The target is a type II toxin-antitoxin system VapC family toxin from Sphingomonas.

Target sequence: MRLLLDTHFLIWMVIDPGEIGRREKVLISRNDLVVSPVSIWELRNKWQKHGGNKSRRDLLDPSVALAYVIGTGLELAPLTGEDCAAALDTLMPHHDPFDEMLLIHAQRLGAKLLTRDTQLVDHPLAISA

Starting antibody Fv, numbered sequentially along each chain: VH: QVQLQESGAELVRPGASVKLSCKASGYTRTFKYSNWVKQRPGQGLEWIGNIDIDDGNTNYNQKFKDKATLTVDKSSNTAYIQLSSPTSEDSAVYYCTRPRNYLQYWGQGTTLTVSA VL: DIQLTQSPALMSASPGEKVTMTCSASSSIYFLYWYQQKPRSSPKPWIYLTSNLASGVPARFSGSGSGTSYSLTISSMEAEDAATYYCQQVYGYPFTFGGGTKLELK

The predicted pose of the binder on its target:
């Protein structure tokens, strides 16, 4: 199947791969990984606000993330205007707009969103190890 | 099963332009970039550049910018490298490589010999 | 450009010995690839993303490192491990390889 990475998994794959657990590594190794421009946009928002703060472990320069995607051959799936206007078939509780758009993108791609978010893991489009 | 099939060995005279090819085949349809790597006899590996299979955008190692031209035929999933004005220093094995899902796939290599 | 410097350029080991070779980057990177190459053969993917073994690579191999310092380790040398090993970064353009470590059977 296709696994759409949530933004935290993308960050961990690039700068903190030790954070990824053994079961998650098995799941990742069995599937095709996909990155959404939604995650690149989320990184940009955080980077603009906090990019000079070296103590933050949840920051990643979006240009570095894009270089990783290119160099390692992860799929960067295009996001369309239709995606941005689409509704989820199954609603989710209160979440930031990045999580909602990631689920909408996964819905169109026929992918599952790889996440640890306890508010999302029971969603039919989410998967956790 | 993914395969990168490179064109056969070439023997060319100095100055005679040469074009090498790399065709991807198998079930994988997500290759976006094709890279080219040079290895002279008894020497290490040098990255020449890559090309985006979908839109033809290229990135070159500055060392090879005036030597190599990368092109692609999307319909046949074939990448090309053209070497201008070859000299004996261009005699090498040329590998194509394509990354997918953090794995690097390699062709078998094409030997280019530029005669004196 | 990010230069990769491999050490040593040449080494030998007897069967059963532990082997460690290094790859140093001129600036910080996040991950590294390793390749094994035998004479008259193309380089073979060996270790990807610093520490993950490629398919078919024996468990005696391991990779580690971060920042500017990376290593490949063989826990117990075997005759078939004699080869040249290259590291590669694909973090920044231009992509670059190390100069190689040639490992010989003693």
């Amino acid at each position: 199947m296709r696994l759409l990475l949530d933004t935290h998994f993308l960050i961990w794959m690039v700068i903190d791969p030790g954070e990824i657990g053994r079961r998650e590594k098995v799941l990742i190794s069995r599937n095709d990984l996909v990155v959404s421009p939604v995650s690149i946009w989320e990184l940009r928002n955080k980077w603009q606000k906090h990019g000079g703060n070296k103590s933050r472990r949840d920051l990643l320069d979006p240009s570095v993330a894009l270089a990783y995607v290119i160099g390692t051959g992860l799929e960067l799936a295009p996001l369309t205007g239709e995606d941005c206007a689409a509704a989820l078939d199954t609603l989710m509780p209160h979440h930031d707009p990045f999580d909602e758009m990631l689920l909408i993108h996964a819905q169109r791609l026929g992918a599952k969103l790889l996440t640890r978010d306890t508010q999302l893991v029971d969603h039919p489009l989410a998967i956790s190890a | 099963q993914v395969q990168l099939q490179e064109s056969g060995a070439e023997l060319v005279r100095p100055g005679a332009s040469v074009k090498l090819s790399c065709k991807a085949s198998g079930y994988t349809r997500t290759f976006k970039y094709s890279n080219w790597v040079k290895q002279r006899p008894g020497q290490g590996l040098e990255w020449i550049g890559n090309i985006d299979i979908d839109d033809g955008n290229t990135n070159y190692n500055q060392k090879f910018k005036d030597k190599a031209t990368l092109t692609v035929d999307k319909s046949s999933n074939t990448a090309y490298i053209q070497l201008s004005s070859p000299t004996s220093e261009d005699s090498a094995v040329y590998y194509c490589t394509r990354p997918r899902n953090y794995l690097q796939y390699w062709g078998q290599g094409t030997t280019l010999t530029v005669s004196a | 450009d990010i230069q990769l410097t491999q050490s040593p350029a040449l080494m030998s080991a007897s069967p059963g010995e532990k082997v460690t070779m290094t790859c140093s980057a001129s600036s910080s990177i996040y991950f590294l690839y390793w390749y094994q190459q035998k004479p008259r053969s193309s380089p073979k993917p060996w270790i990807y993303l610093t520490s993950n073994l490629a398919s078919g690579v024996p468990a005696r191999f391991s990779g580690s490192g971060s920042g500017t310092s990376y290593s490949l380790t063989i826990s117990s040398m075997e005759a078939e491990d004699a080869a040249t090993y290259y590291c590669q970064q694909v973090y920044g353009y231009p992509f670059t390889f190390g100069g190689g470590t040639k490992l010989e059977l003693k």

All structures and binding outcomes here are computed predictions rather than measurements.

## Round 1

Light-chain L49, in CDR-L2, rests against target Y68. What does L49M do?

Predicted affinity decreases, so the starting design remains the template. Methionine only grazes target Y68 and T72. Elsewhere, heavy-chain P99 gains contact with target G71, while light-chain Y30 loses target V64. Branched leucine probably fits this spot better than a flexible chain.

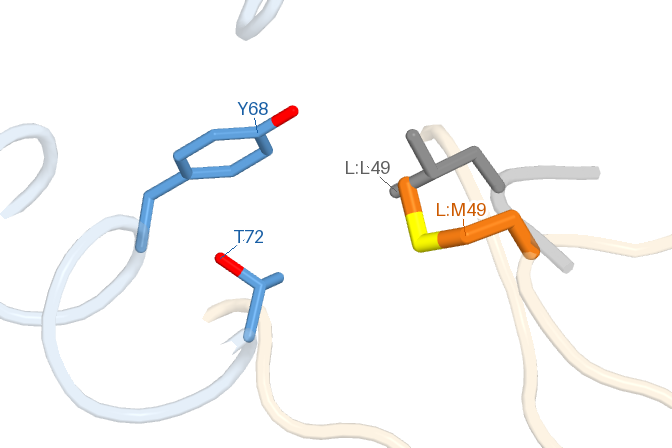
Light-chain L49M is shown with the old side chain in gray, the new one in orange, and target Y68 and T72 in blue. Dashes in these pictures mark polar contacts in a single prediction; the text follows the consensus of the predictions, so the two can differ.

## Round 2

In CDR-L1, light-chain Y30 covers target V14, I15 and V64. How does Y30I fare?

The modelled interaction gets weaker, and the edit is dropped. Isoleucine reaches only target V14. It suits a nonpolar patch chemically, but seems too short to span this one as the ring does.

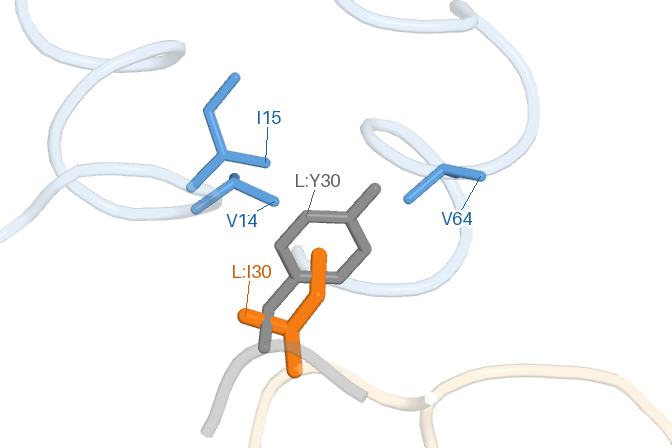
Light-chain Y30I appears with target V14, I15 and V64.

## Round 3

Heavy-chain N101, in CDR-H3, hydrogen-bonds to the backbone of target N31 and L33, touches D32, and pairs its own backbone with target G73. What follows from N101L?

Predicted affinity decreases sharply, and the template stands. Those contacts give way to a backbone hydrogen bond with target T72. The salt bridge to target D32 passes from heavy-chain R100 to R29, and heavy-chain Y102 loses target L33. Leucine lacks asparagine's side-chain amide, which likely anchors the loop.

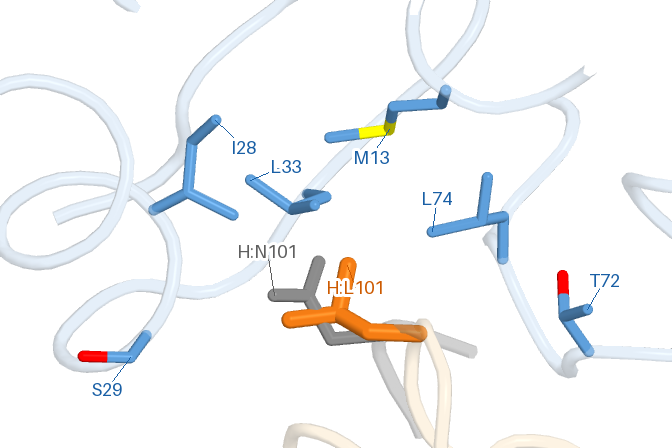
Heavy-chain N101L is shown near target I28, L33, T72 and L74, with the old binder overlaid on the new pose.

## Round 4

What happens when light-chain L49E puts a negative charge where leucine meets target Y68?

The predicted effect is negative, so leucine stays. Glutamate hydrogen-bonds to target Y68, heavy-chain P99 picks up target G71, and light-chain Y33 picks up target T72, but light-chain Y30 loses target V64. The new bond may not repay the cost of losing leucine's fit and partly burying a charge.

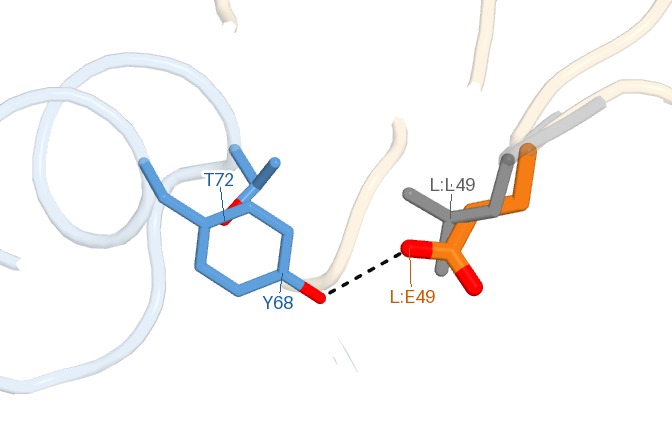
Light-chain L49E is drawn beside target Y68 and T72.

## Round 5

Heavy-chain R100, in CDR-H3, forms a salt bridge with target D32. How does the design respond to R100Y?

Predicted affinity increases, and this design becomes the template. Tyrosine lies against target D32, and the salt bridge from this position is gone. Arginine may have cost more than its ion pair returned, since a long, charged side chain gives up water and mobility on binding.

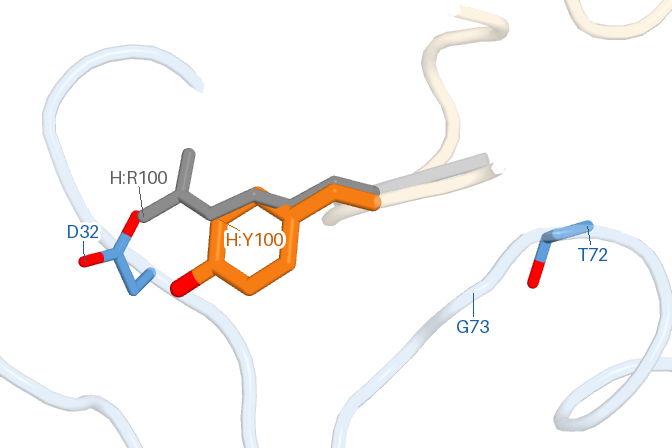
Heavy-chain R100Y is pictured with target D32, T72 and G73.

## Round 6

In the new template, heavy-chain R29 of CDR-H1 forms a salt bridge with target D32 and touches the like-charged target R2. What comes of R29F?

The modelled interaction gets weaker, and arginine is retained. Phenylalanine finds no lasting contact with the target. Heavy-chain Y27 also loses its hydrogen bond to target D32, and heavy-chain Y102 loses target L74. The salt bridge apparently outweighs any repulsion between the arginines.

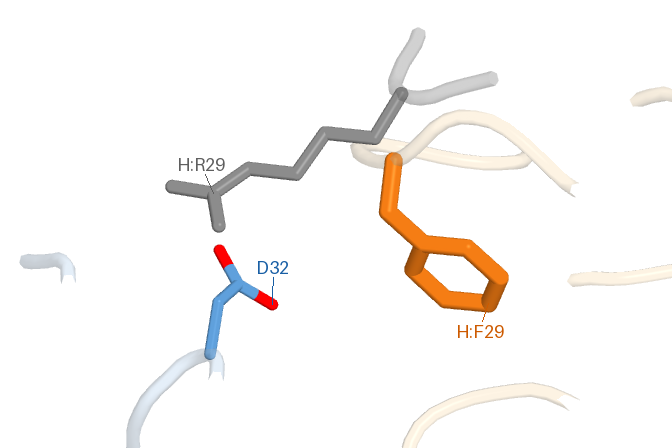
Heavy-chain R29F appears with target D32, with the old binder superimposed on the new pose.

## Round 7

Light-chain L49F replaces the leucine against target Y68 with an aromatic residue. What is the result?

The predicted effect is strongly negative, leaving the template unchanged. Phenylalanine touches target M13, Y68 and T72, so the contacts alone do not explain the drop. Taken with methionine and glutamate, it suggests a site that prefers leucine's particular size and shape.

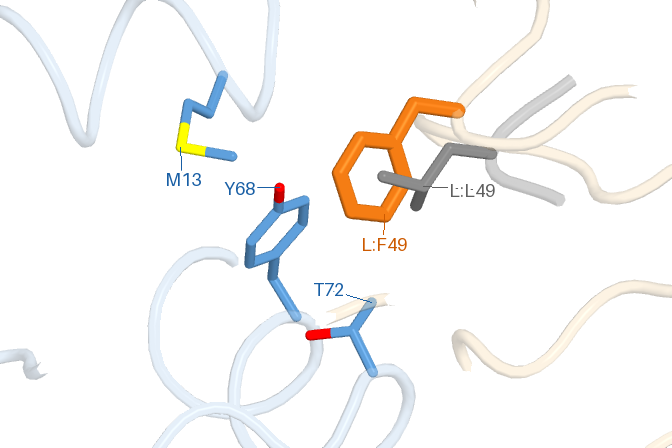
Light-chain L49F is shown among target M13, Y68 and T72.

## Round 8

Light-chain Y91, in CDR-L3, sits against target V64 and A67 on a helix. What does Y91W bring?

Predicted affinity decreases, and the edit is set aside. Tryptophan keeps target V64 but loses A67, and heavy-chain Y27 loses its hydrogen bond to target D32. The larger ring system may be awkward to seat against this helix.

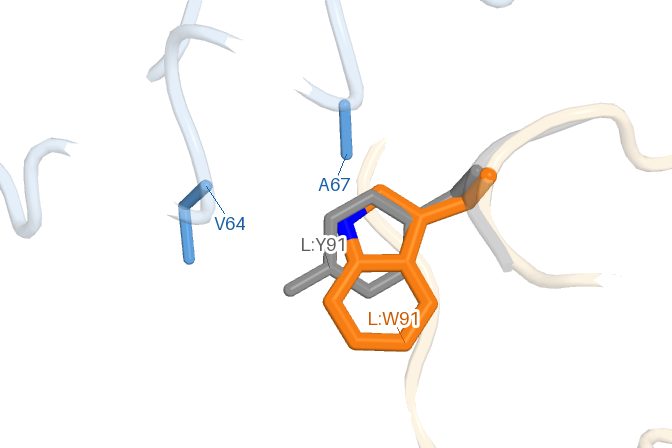
Light-chain Y91W is drawn with target V64 and A67.

## Round 9

Heavy-chain Y102, in CDR-H3, contacts target I28, L33 and L74, and shares a backbone hydrogen bond with target T72. How does Y102L turn out?

The modelled interaction gets stronger, and Y102L joins R100Y in the template. Leucine keeps the backbone bond and target L33 and L74, trading I28 for M13 and Y68. Heavy-chain Y27 loses its hydrogen bond to target D32, so that bond looks dispensable. A compact, wholly nonpolar side chain probably settles better into this hydrophobic pocket.

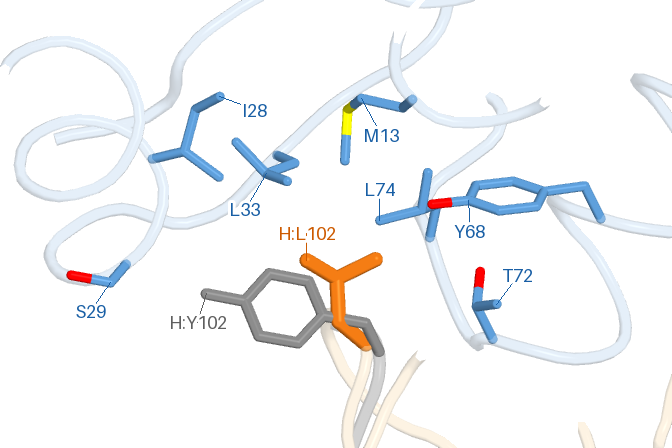
Heavy-chain Y102L is pictured amid target M13, I28, L33, Y68, T72 and L74.

## Round 10

Next along CDR-H3, heavy-chain L103 just brushes target T72. What is the effect of L103Y?

Predicted affinity is about the same, and the template keeps leucine. Tyrosine makes equally faint contact with target T72. This position seems too peripheral for the extra bulk to matter.

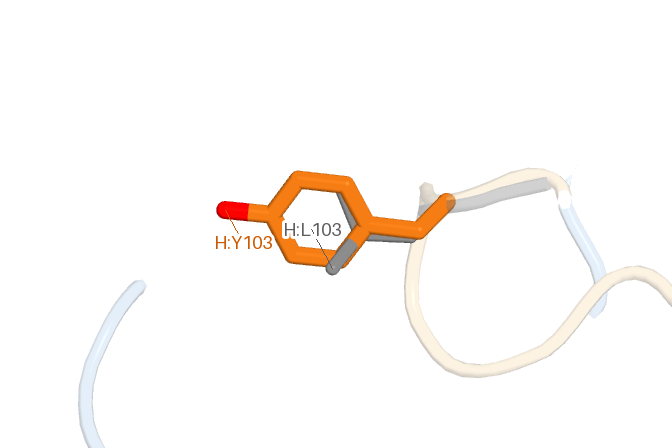
Heavy-chain L103Y is shown with no target residue close enough to draw.

## Round 11

What if light-chain Y91, still against target V64 and A67, receives the edit Y91L?

The predicted effect is roughly neutral, so tyrosine stays. Leucine only skims target V64 and A67. Close packing here appears to contribute little, although the tryptophan result suggests a limit on size.

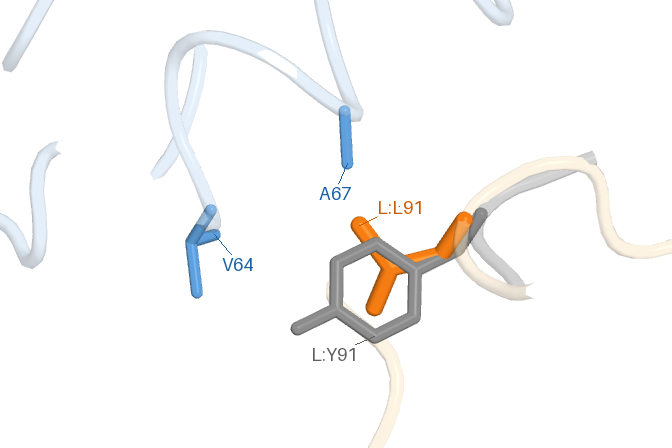
Light-chain Y91L appears beside target V64 and A67.

## Round 12

Light-chain F31, in CDR-L1, leans on target Y68 and T72. How does F31I compare?

The modelled interaction holds about steady, and the edit is not adopted. Isoleucine meets the same target residues, suggesting that nonpolar contact suffices here without an aromatic ring.

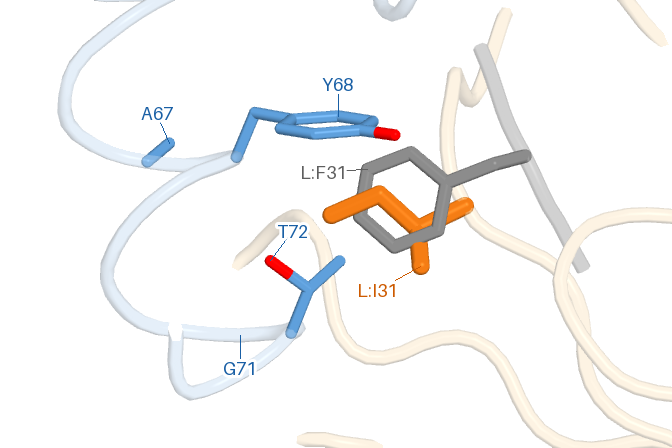
Light-chain F31I is drawn with target A67, Y68, G71 and T72.

## Round 13

Heavy-chain Y33, in CDR-H1, lies against target I70. What happens when Y33F removes its hydroxyl?

Predicted affinity hardly moves, and the template stays as it is. Phenylalanine preserves the contact with target I70, so the ring probably does the work.

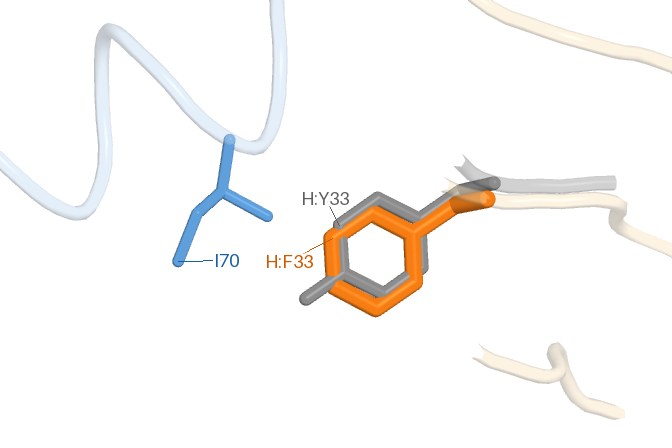
Heavy-chain Y33F is shown next to target I70.

## Round 14

In the current template, heavy-chain Y100 hydrogen-bonds to target D32. Where does Y100V lead?

The predicted effect is about neutral, and tyrosine is kept. Valine lightly touches target T72 and G73, while heavy-chain R29 gains a salt bridge with target D32. That bridge may compensate, and the gain in round 5 may owe more to removing arginine than to adding tyrosine.

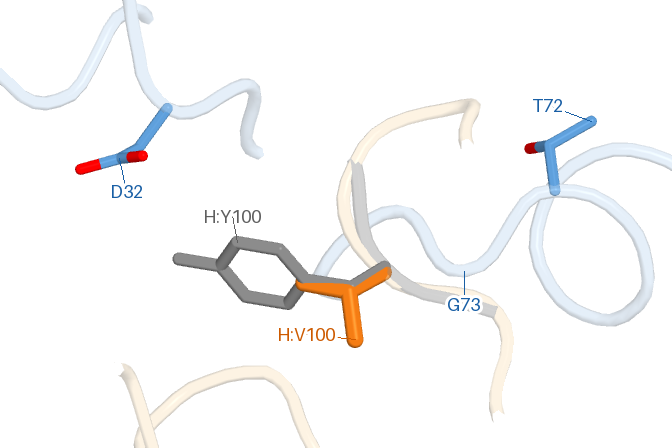
Heavy-chain Y100V is pictured with target D32, T72 and G73.

## What the predictions favor

The best design overall carries heavy-chain R100Y+Y102L, and its modelled interaction is far stronger than that of the starting design.

Final sequence: VH: QVQLQESGAELVRPGASVKLSCKASGYTRTFKYSNWVKQRPGQGLEWIGNIDIDDGNTNYNQKFKDKATLTVDKSSNTAYIQLSSPTSEDSAVYYCTRPYNLLQYWGQGTTLTVSA VL: DIQLTQSPALMSASPGEKVTMTCSASSSIYFLYWYQQKPRSSPKPWIYLTSNLASGVPARFSGSGSGTSYSLTISSMEAEDAATYYCQQVYGYPFTFGGGTKLELK

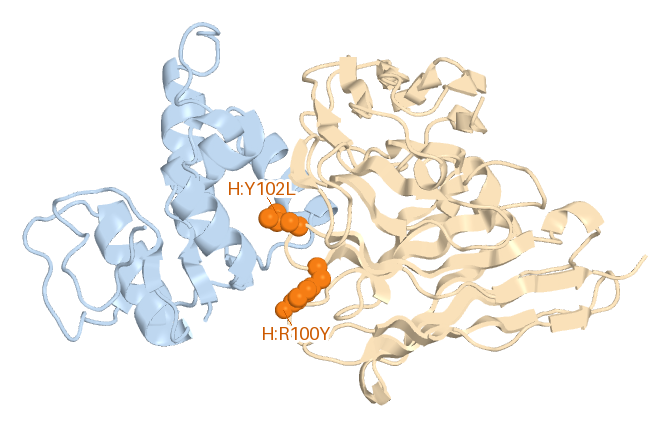
The whole final complex shows the target in pale blue and the binder in pale orange, with the side chains of heavy-chain R100Y+Y102L as orange spheres.

The predictions favor a CDR-H3 that grips the target's backbone. Heavy-chain N101 supplies an amide for target N31 and L33, and heavy-chain Q104, never edited, bonds to target G71. At heavy-chain 102, compact leucine is preferred to tyrosine in the pocket lined by target M13, L33, Y68 and L74. Heavy-chain 100 does well uncharged, as either tyrosine or valine.

On the target's helices, the models favor a broad ring at light-chain 30, across target V14, I15 and V64, and leucine at light-chain 49, against target Y68. There is more latitude at light-chain 31 and 91 and heavy-chain 33 and 103, which accept isoleucine, leucine, phenylalanine and tyrosine respectively.

The predictions argue against losing the amide at heavy-chain 101 or placing phenylalanine at light-chain 49, above all. They also disfavor methionine or glutamate at light-chain 49, isoleucine at light-chain 30, tryptophan at light-chain 91, and phenylalanine in place of heavy-chain R29.